# Side-chain replacements in a minibinder against bleomycin resistance protein

The target is the bleomycin resistance protein from Actinomycetes.

Target sequence: MRRARTGETERHQGPDRTLPPRDAVRSGRTHRPPPEERVSAAPGPVVFERVAPVVPVRDLAAALARYGRLGFTTEPYEDGSRYGFVSRGAVELHLTEWAEHDPLRTGAVVYLYVSDADAVHAEWAAADPPGRLTGPADTPYGLREFGYVDPDGTLHRVGSPHSSSAAAAG

Starting binder sequence: NNMTVEELFDELLELAQEADEYVDDGDKEERKEVLEDIVDLLEEYGRENPSDFVELLIVRVEVALLEGDVQVYDVLKEEIDKYR

Predicted starting complex, target first:
């Protein structure tokens, strides 16, 4: 019974217009205050647990196969809703088959934080998915980063800390 | 190459028009070659002038290469006009 999952997927329309951050300071989620058990007002406390961006695609089966080639675990939603799930480690995306999706004009972008962008780039280059891989390159905001554009026009920016940034942190 | 951004835009739109004429004529290999020339031009410019906008233009052309017979002039002109 999958009823609890469907609440996170409804009402999303059209391409995602959020631009990826240019600046490592926007990833300052490493500085978030820890949750603290303080007196809270009624009703009871709520917790935001995770997010799964919903990415439009033209052909769900093709998109799932493509993410599978990129090392994601993939699962279609089997009720015929033209919806799917892809995940790798802590990263999860949802895919929605949207008839009016235009890969030539989409603003769909996701930023994937990974432990080793060079290793992921080498793996994805060897998989040779349809689309374009760029990079990897060092960025002025402390990340080693590459890009991948797929046939649905979605830009995946994939980043990991610089070795020197990681050493400084350690 | 000391090309200005306006010279880049003029050359891009000229090449896009050429590619679209090949779509109209059914000349798939010629179209592909012109679109690849567009990507090469954008990559060369971007090495000297790093820009998210140039990367966006590359994305649009790469999608067009995957699609086969789609026209690109209006797509590129729309992006360029928004940039200006």
């Amino acid at each position: 019974m999958r009823r609890a999952r469907t609440g996170e997927t409804e009402r999303h329309q059209g391409p995602d217009r959020t631009l990826p951050p240019r600046d490592a300071v926007r990833s300052g989620r490493t500085h978030r205050p820890p949750p603290e058990e303080r007196v809270s007002a009624a009703p009871g406390p709520v917790v935001f647990e995770r997010v799964a961006p919903v990415v439009p695609v033209r052909d769900l089966a093709a998109a799932l196969a493509r993410y599978g080639r990129l090392g994601f675990t993939t699962e279609p939603y089997e009720d015929g809703s033209r919806y799917g799930f892809v995940s790798r480690g802590a990263v999860e995306l949802h895919l929605t088959e949207w008839a009016e999706h235009d890969p030539l004009r989409t603003g769909a972008v996701v930023y994937l934080y990974v432990s080793d962008a060079d290793a992921v780039h080498a793996e994805w280059a060897a998989a040779d998915p349809p689309g374009r891989l760029t990079g990897p390159a060092d960025t002025p905001y402390g990340l080693r980063e590459f890009g991948y554009v797929d046939p649905d026009g979605t830009l995946h920016r994939v980043g990991s800390p610089h070795s020197s940034s990681a050493a400084a942190a350690g | 190459n000391n090309m200005t951004v306006e010279e880049l835009f003029d050359e891009l739109l000229e090449l896009a028009q050429e590619a679209d004429e090949y779509v109209d004529d059914g000349d798939k290999e010629e179209r592909k070659e012109v679109l690849e020339d567009i990507v090469d031009l954008l990559e060369e410019y971007g090495r000297e002038n790093p820009s998210d906008f140039v990367e966006l233009l590359i994305v649009r052309v790469e999608v067009a290469l995957l699609e086969g017979d789609v026209q690109v002039y209006d797509v590129l002109k729309e992006e360029i006009d928004k940039y200006r």

All structures and outcomes here are computed predictions, not measurements, and real binding may differ.

## Helix 3 and its neighbours around target Gly131 and Arg132

The first variant combines binder replacements Leu66Arg and Glu78Asp, and ranks far lower than the starting design. On helix 3, Leu66 rests against target Gly131 and Pro151, whereas arginine keeps only the proline contact. On helix 4, the shorter Asp78 preserves the salt bridge to target Arg105. A charge may suit the snug site at position 66 poorly, but neither replacement is tested alone.

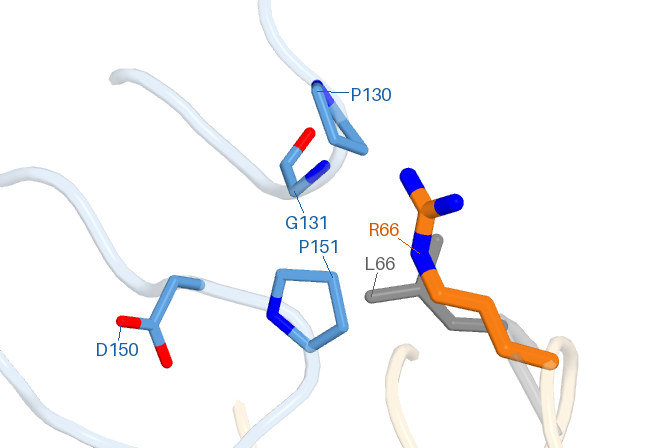
Leu66Arg beside target Pro130, Gly131, Asp150 and Pro151, with the old side chain gray, the new one orange and target residues blue. The close-ups each come from a single predicted structure, whose polar contacts are dashed; the text follows the consensus of the predictions, so the two can differ.

Glu62Asn, on helix 3, leaves the ranking about where it was. The salt bridge to target Arg132 becomes a hydrogen bond, and the side chain still lies against that arginine, so a neutral polar group appears sufficient. The starting design remains the running best.

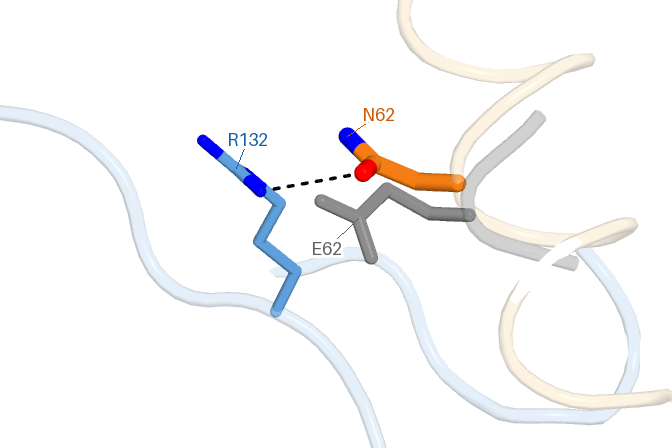
Glu62Asn beside target Arg132.

With Glu43Ala, on helix 2, predicted affinity is essentially unchanged. Alanine gives up a salt bridge to target Arg132 and finds no lasting contact in exchange, suggesting that this charge pair contributes little. The replacement is not kept.

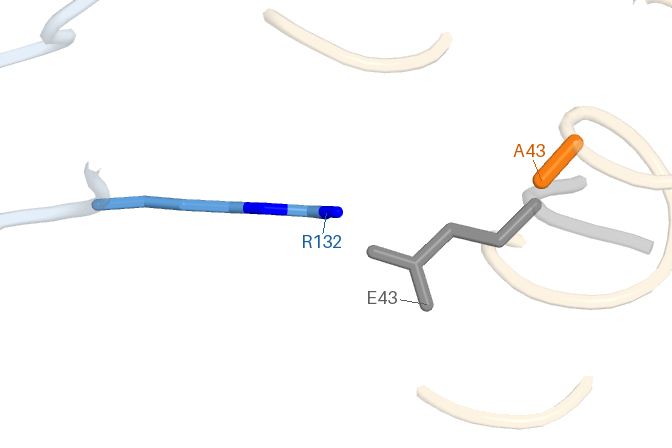
Glu43Ala and target Arg132.

Leu66Ile is expected to enhance affinity and gives a new running best. Isoleucine retains leucine's contacts with target Gly131 and Pro151 while adding Val149 and Asp150. Both side chains are hydrophobic and equal in size, so the gain probably comes from shape, with isoleucine's branch sitting closer to the backbone.

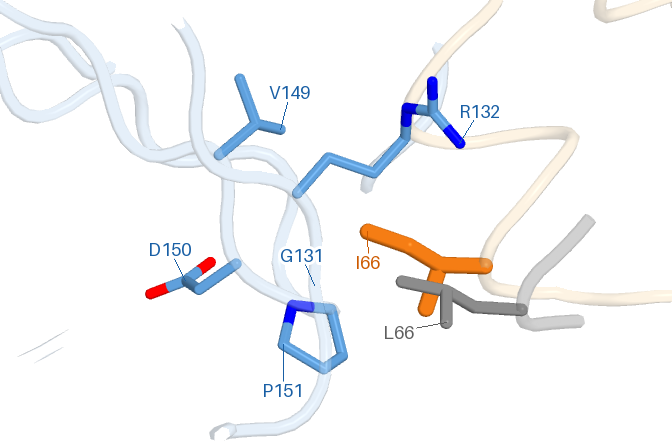
Leu66Ile among target Gly131, Arg132, Val149, Asp150 and Pro151.

## The ends of helix 3 and the loop beyond

Asp52Tyr with Glu67Tyr ranks higher, and both are carried forward. Near the start of helix 3, Asp52 has no steady partner, while Tyr52 grazes target Arg157. At the other end, Glu67 only brushes target Arg58, Pro103 and Pro151 in the running best; Tyr67 settles against both prolines and hydrogen-bonds to the Pro151 backbone. Binder Glu55 also gains a salt bridge to target Arg157. Aromatic rings generally sit well against proline, which may explain the gain, although the two tyrosines' contributions cannot be separated.

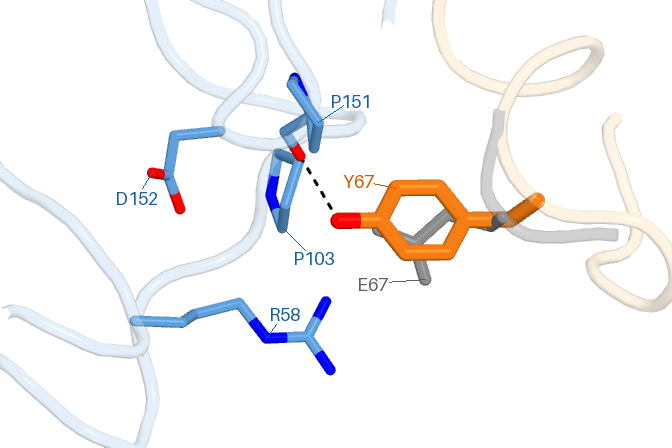
Glu67Tyr with target Arg58, Pro103, Pro151 and Asp152.

Gln71Lys, in the loop after helix 3, ranks level with the running best and is set aside. Either side chain only skims target Leu104, so the added charge seems to have little to act on. Binder Glu62 loses contact with target Val149 at no evident cost.

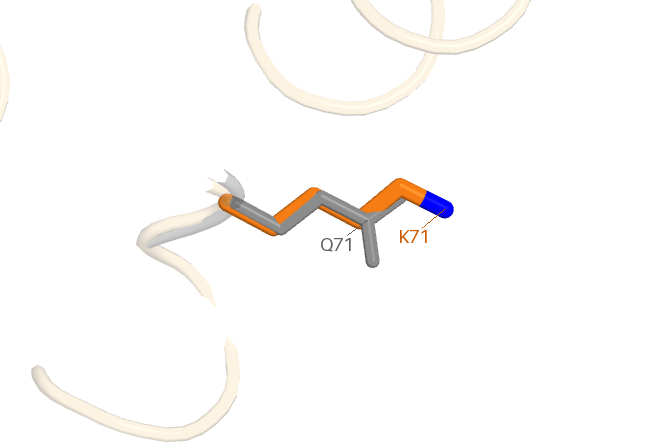
Gln71Lys, with the old binder laid onto the new pose and no target residue close enough to draw.

Pairing Glu55Asn with Asp74Ser is expected to reduce affinity. Glu55, on helix 3, lies against target Leu155 and pairs with Arg157; the shorter, neutral asparagine does neither. Ser74, on helix 4, turns a faint contact with target Arg105 into a hydrogen bond, while binder Glu62 and Ile66 lose their packing against target Val149 and Arg132, respectively. The losses plausibly outweigh the new bond, though neither replacement is isolated.

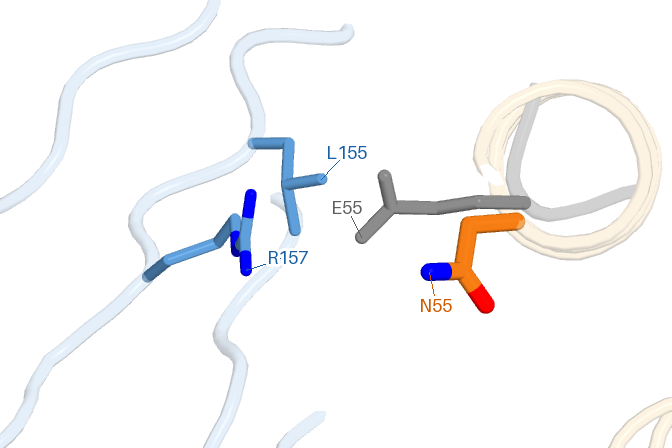
Glu55Asn beside target Leu155 and Arg157.

## The hydrophobic faces of helices 3 and 4

Ile66Leu together with Glu78Asp ranks far lower. Ile66 in the running best touches target Gly131, Arg132, Val149 and Pro151. Leucine loses Val149 and Pro151, and binder Tyr67 also stops packing against Pro151. Asp78 still pairs with target Arg105. This agrees with the earlier preference for isoleucine, but shortening the acid may add to the drop.

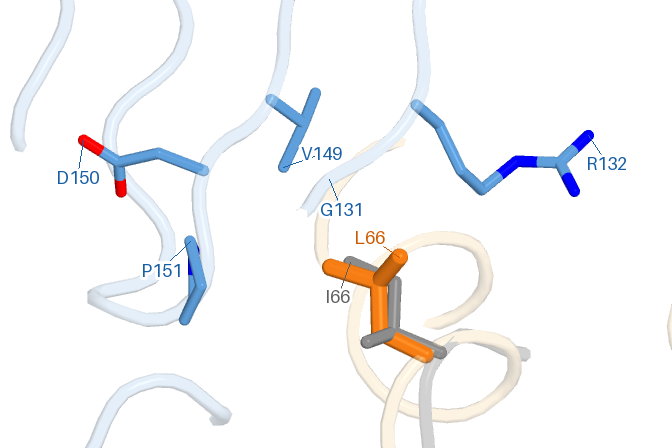
Ile66Leu with target Gly131, Arg132, Val149, Asp150 and Pro151, the old binder laid onto the new pose.

For Leu65Ser plus Val75Ser, a large reduction in affinity is expected. In the running best, Leu65 on helix 3 leans on target Arg132, and Val75 on helix 4 meets target Leu104. The variant cannot be placed reliably on the target, so its contacts are unknown. Swapping both for small, polar serines may weaken the interface, the binder's own fold, or both.

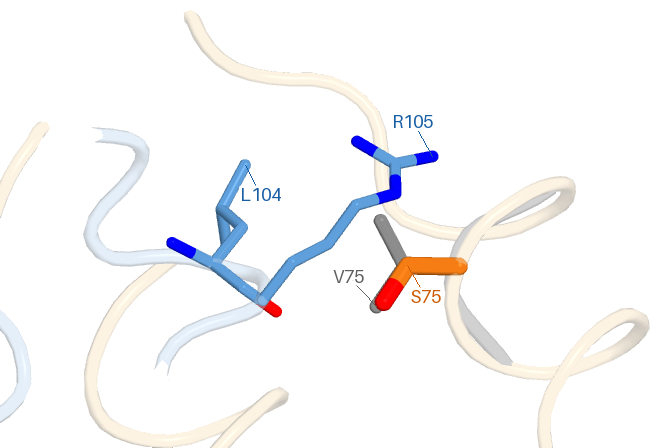
Val75Ser near target Leu104 and Arg105, the variant laid onto the earlier design's pose.

A variant carrying Glu62Leu and Ile66Val ranks far below the running best. Leu62 still lies against target Arg132 and Val149, but offers the arginine no polar partner. Valine, a carbon smaller than isoleucine, keeps target Gly131 and Pro151 while losing Arg132 and Val149. Either loss could account for the result.

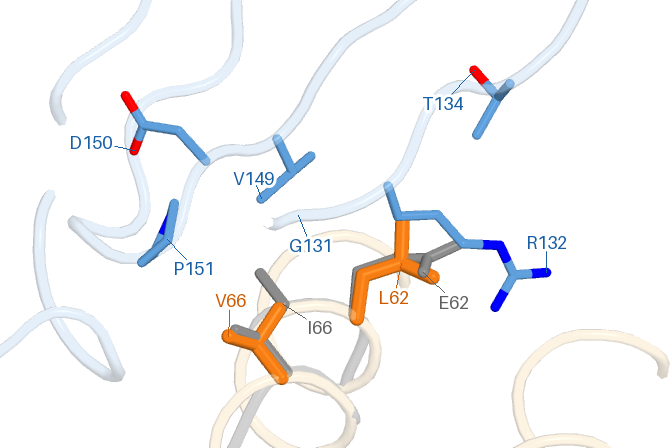
Ile66Val and Glu62Leu with target Gly131, Arg132, Thr134, Val149, Asp150 and Pro151.

## The target loop at Leu104 and Arg105

On its own, binder Glu78Ala is expected to reduce affinity. The salt bridge from helix 4 to target Arg105 gives way to a glancing contact. Unlike the bridge removed by Glu43Ala, this one appears to matter, so similar-looking charge pairs need not have similar value.

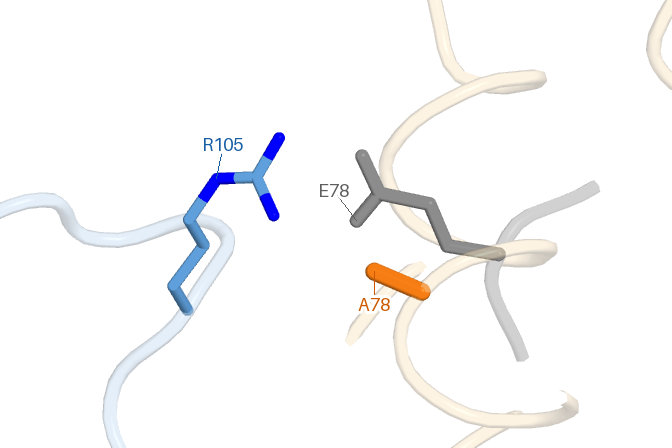
Glu78Ala beside target Arg105.

Combining Arg60Pro with Ile66Val lowers the ranking sharply. Arg60, in the middle of helix 3, lies along the target loop and hydrogen-bonds to the backbone of Leu104, Arg105 and Thr106. Proline keeps only packing against Leu104, and it generally disrupts helices. Val66 again loses target Arg132 and Val149, while binder Val75 gains contact with target Arg105. The blame cannot be divided between the replacements.

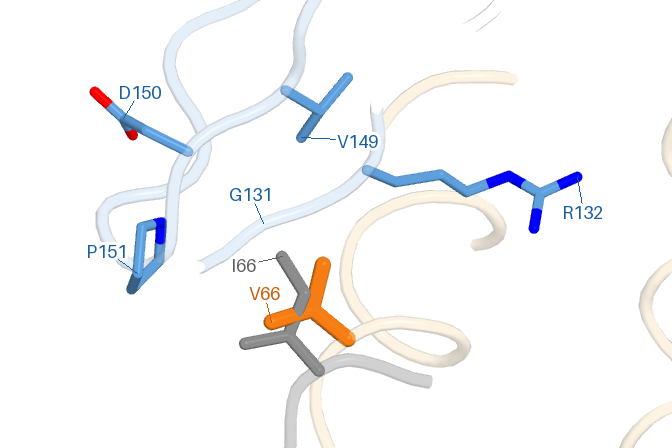
Ile66Val among target Gly131, Arg132, Val149, Asp150 and Pro151.

Ala64Gln, on helix 3, ranks lower than the running best. Its own contacts do not explain this, since both residues hardly reach target Leu104. Elsewhere, binder Val70 and Val75 come away from Leu104, while binder Glu36, Glu43 and Pro50 gain contacts with target Arg132, Arg157 and Tyr141, respectively. The bulkier side chain may unsettle the packing around Leu104.

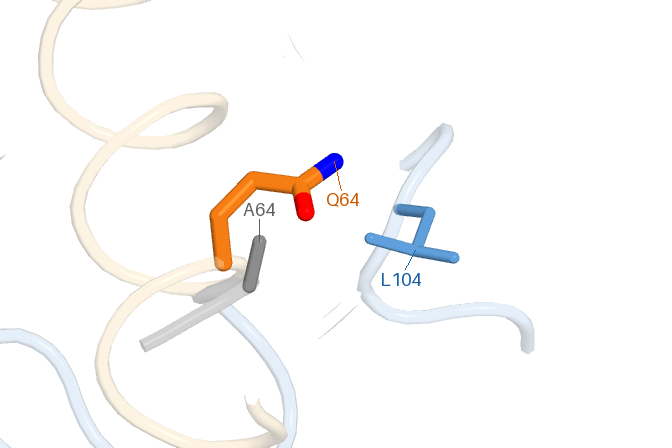
Ala64Gln near target Leu104.

Arg60Met with Ala64Pro is expected to reduce affinity greatly. No dependable binding arrangement emerges, so any explanation rests on chemistry. Methionine's side chain cannot donate Arg60's hydrogen bonds to the target loop, and a proline in place of Ala64, beside target Leu104, may distort helix 3.

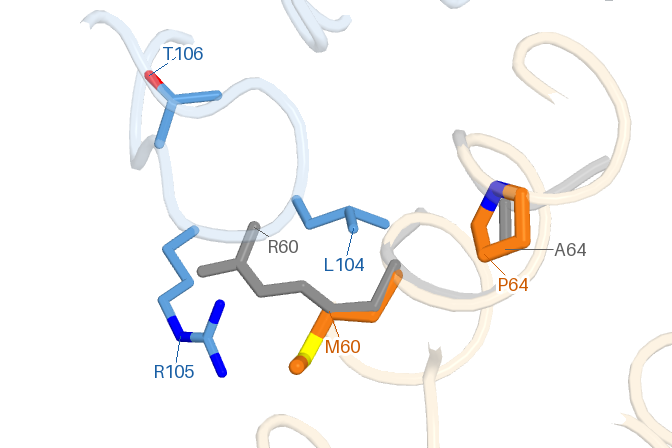
Arg60Met and Ala64Pro near target Leu104, Arg105 and Thr106, the variant laid onto the earlier design's pose.

## The polar contacts at target Arg132 and Arg157

Binder Glu55Asp with Glu62Asn ranks higher, and both are kept. Asp55 preserves the contact with target Leu155 and the salt bridge to Arg157. Asn62 exchanges the salt bridge to target Arg132 for a hydrogen bond, still resting against it and Val149.

The binder also shifts on the target. Its helix 2 gains a salt bridge from Glu36 to target Arg132, a hydrogen bond from Glu43 to target Thr134, and contact between Arg47 and target Ala137. In exchange, binder Arg60 loses its bond to the target Arg105 backbone, Ile66 leaves target Val149, and Val75 leaves target Leu104. The shorter side chains may permit a better overall seating. Glu62Asn alone made little difference in the starting design, but neither replacement is isolated here.

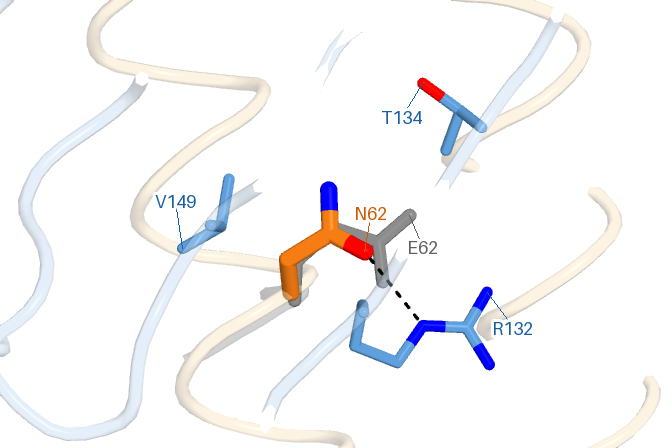
Glu62Asn with target Arg132, Thr134 and Val149.

## The whole interface

The overall best design carries Asp52Tyr, Glu55Asp, Glu62Asn, Leu66Ile and Glu67Tyr. It ranks far higher than the start, and its interface is predicted with confidence.

Final binder sequence: NNMTVEELFDELLELAQEADEYVDDGDKEERKEVLEDIVDLLEEYGRENPSYFVDLLIVRVNVALIYGDVQVYDVLKEEIDKYR

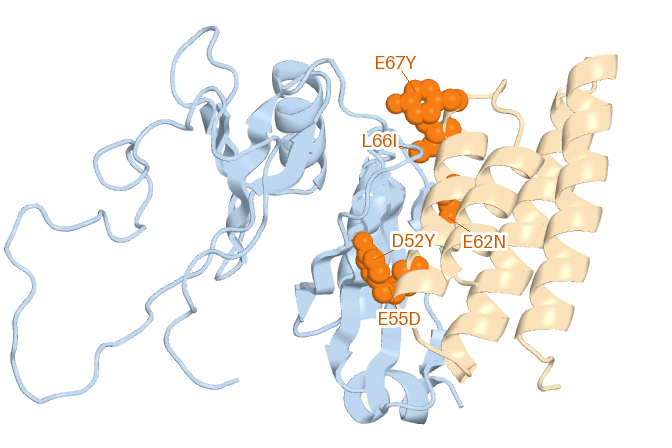
The final complex, with the target pale blue, the binder pale orange and side chains that differ from the start as orange spheres.

The predictions favor an interface carried by binder helix 3, with isoleucine at position 66 against target Gly131 and Pro151. They favor an acid at 55 facing target Arg157 and, on helix 4, glutamate at 78 facing target Arg105. Position 62 accepts glutamate or asparagine as a polar partner for target Arg132. Tyrosines at 52 and 67 are favored as a pair, ending up against target Gly107 and Val109, and against target Pro151, respectively. Position 64 fares better as alanine than as glutamine.

On the less direct evidence of paired replacements, the predictions also favor keeping Arg60 for the target loop's backbone and hydrophobic residues at 65 and 75. They disfavor prolines within helix 3, and arginine or valine at 66.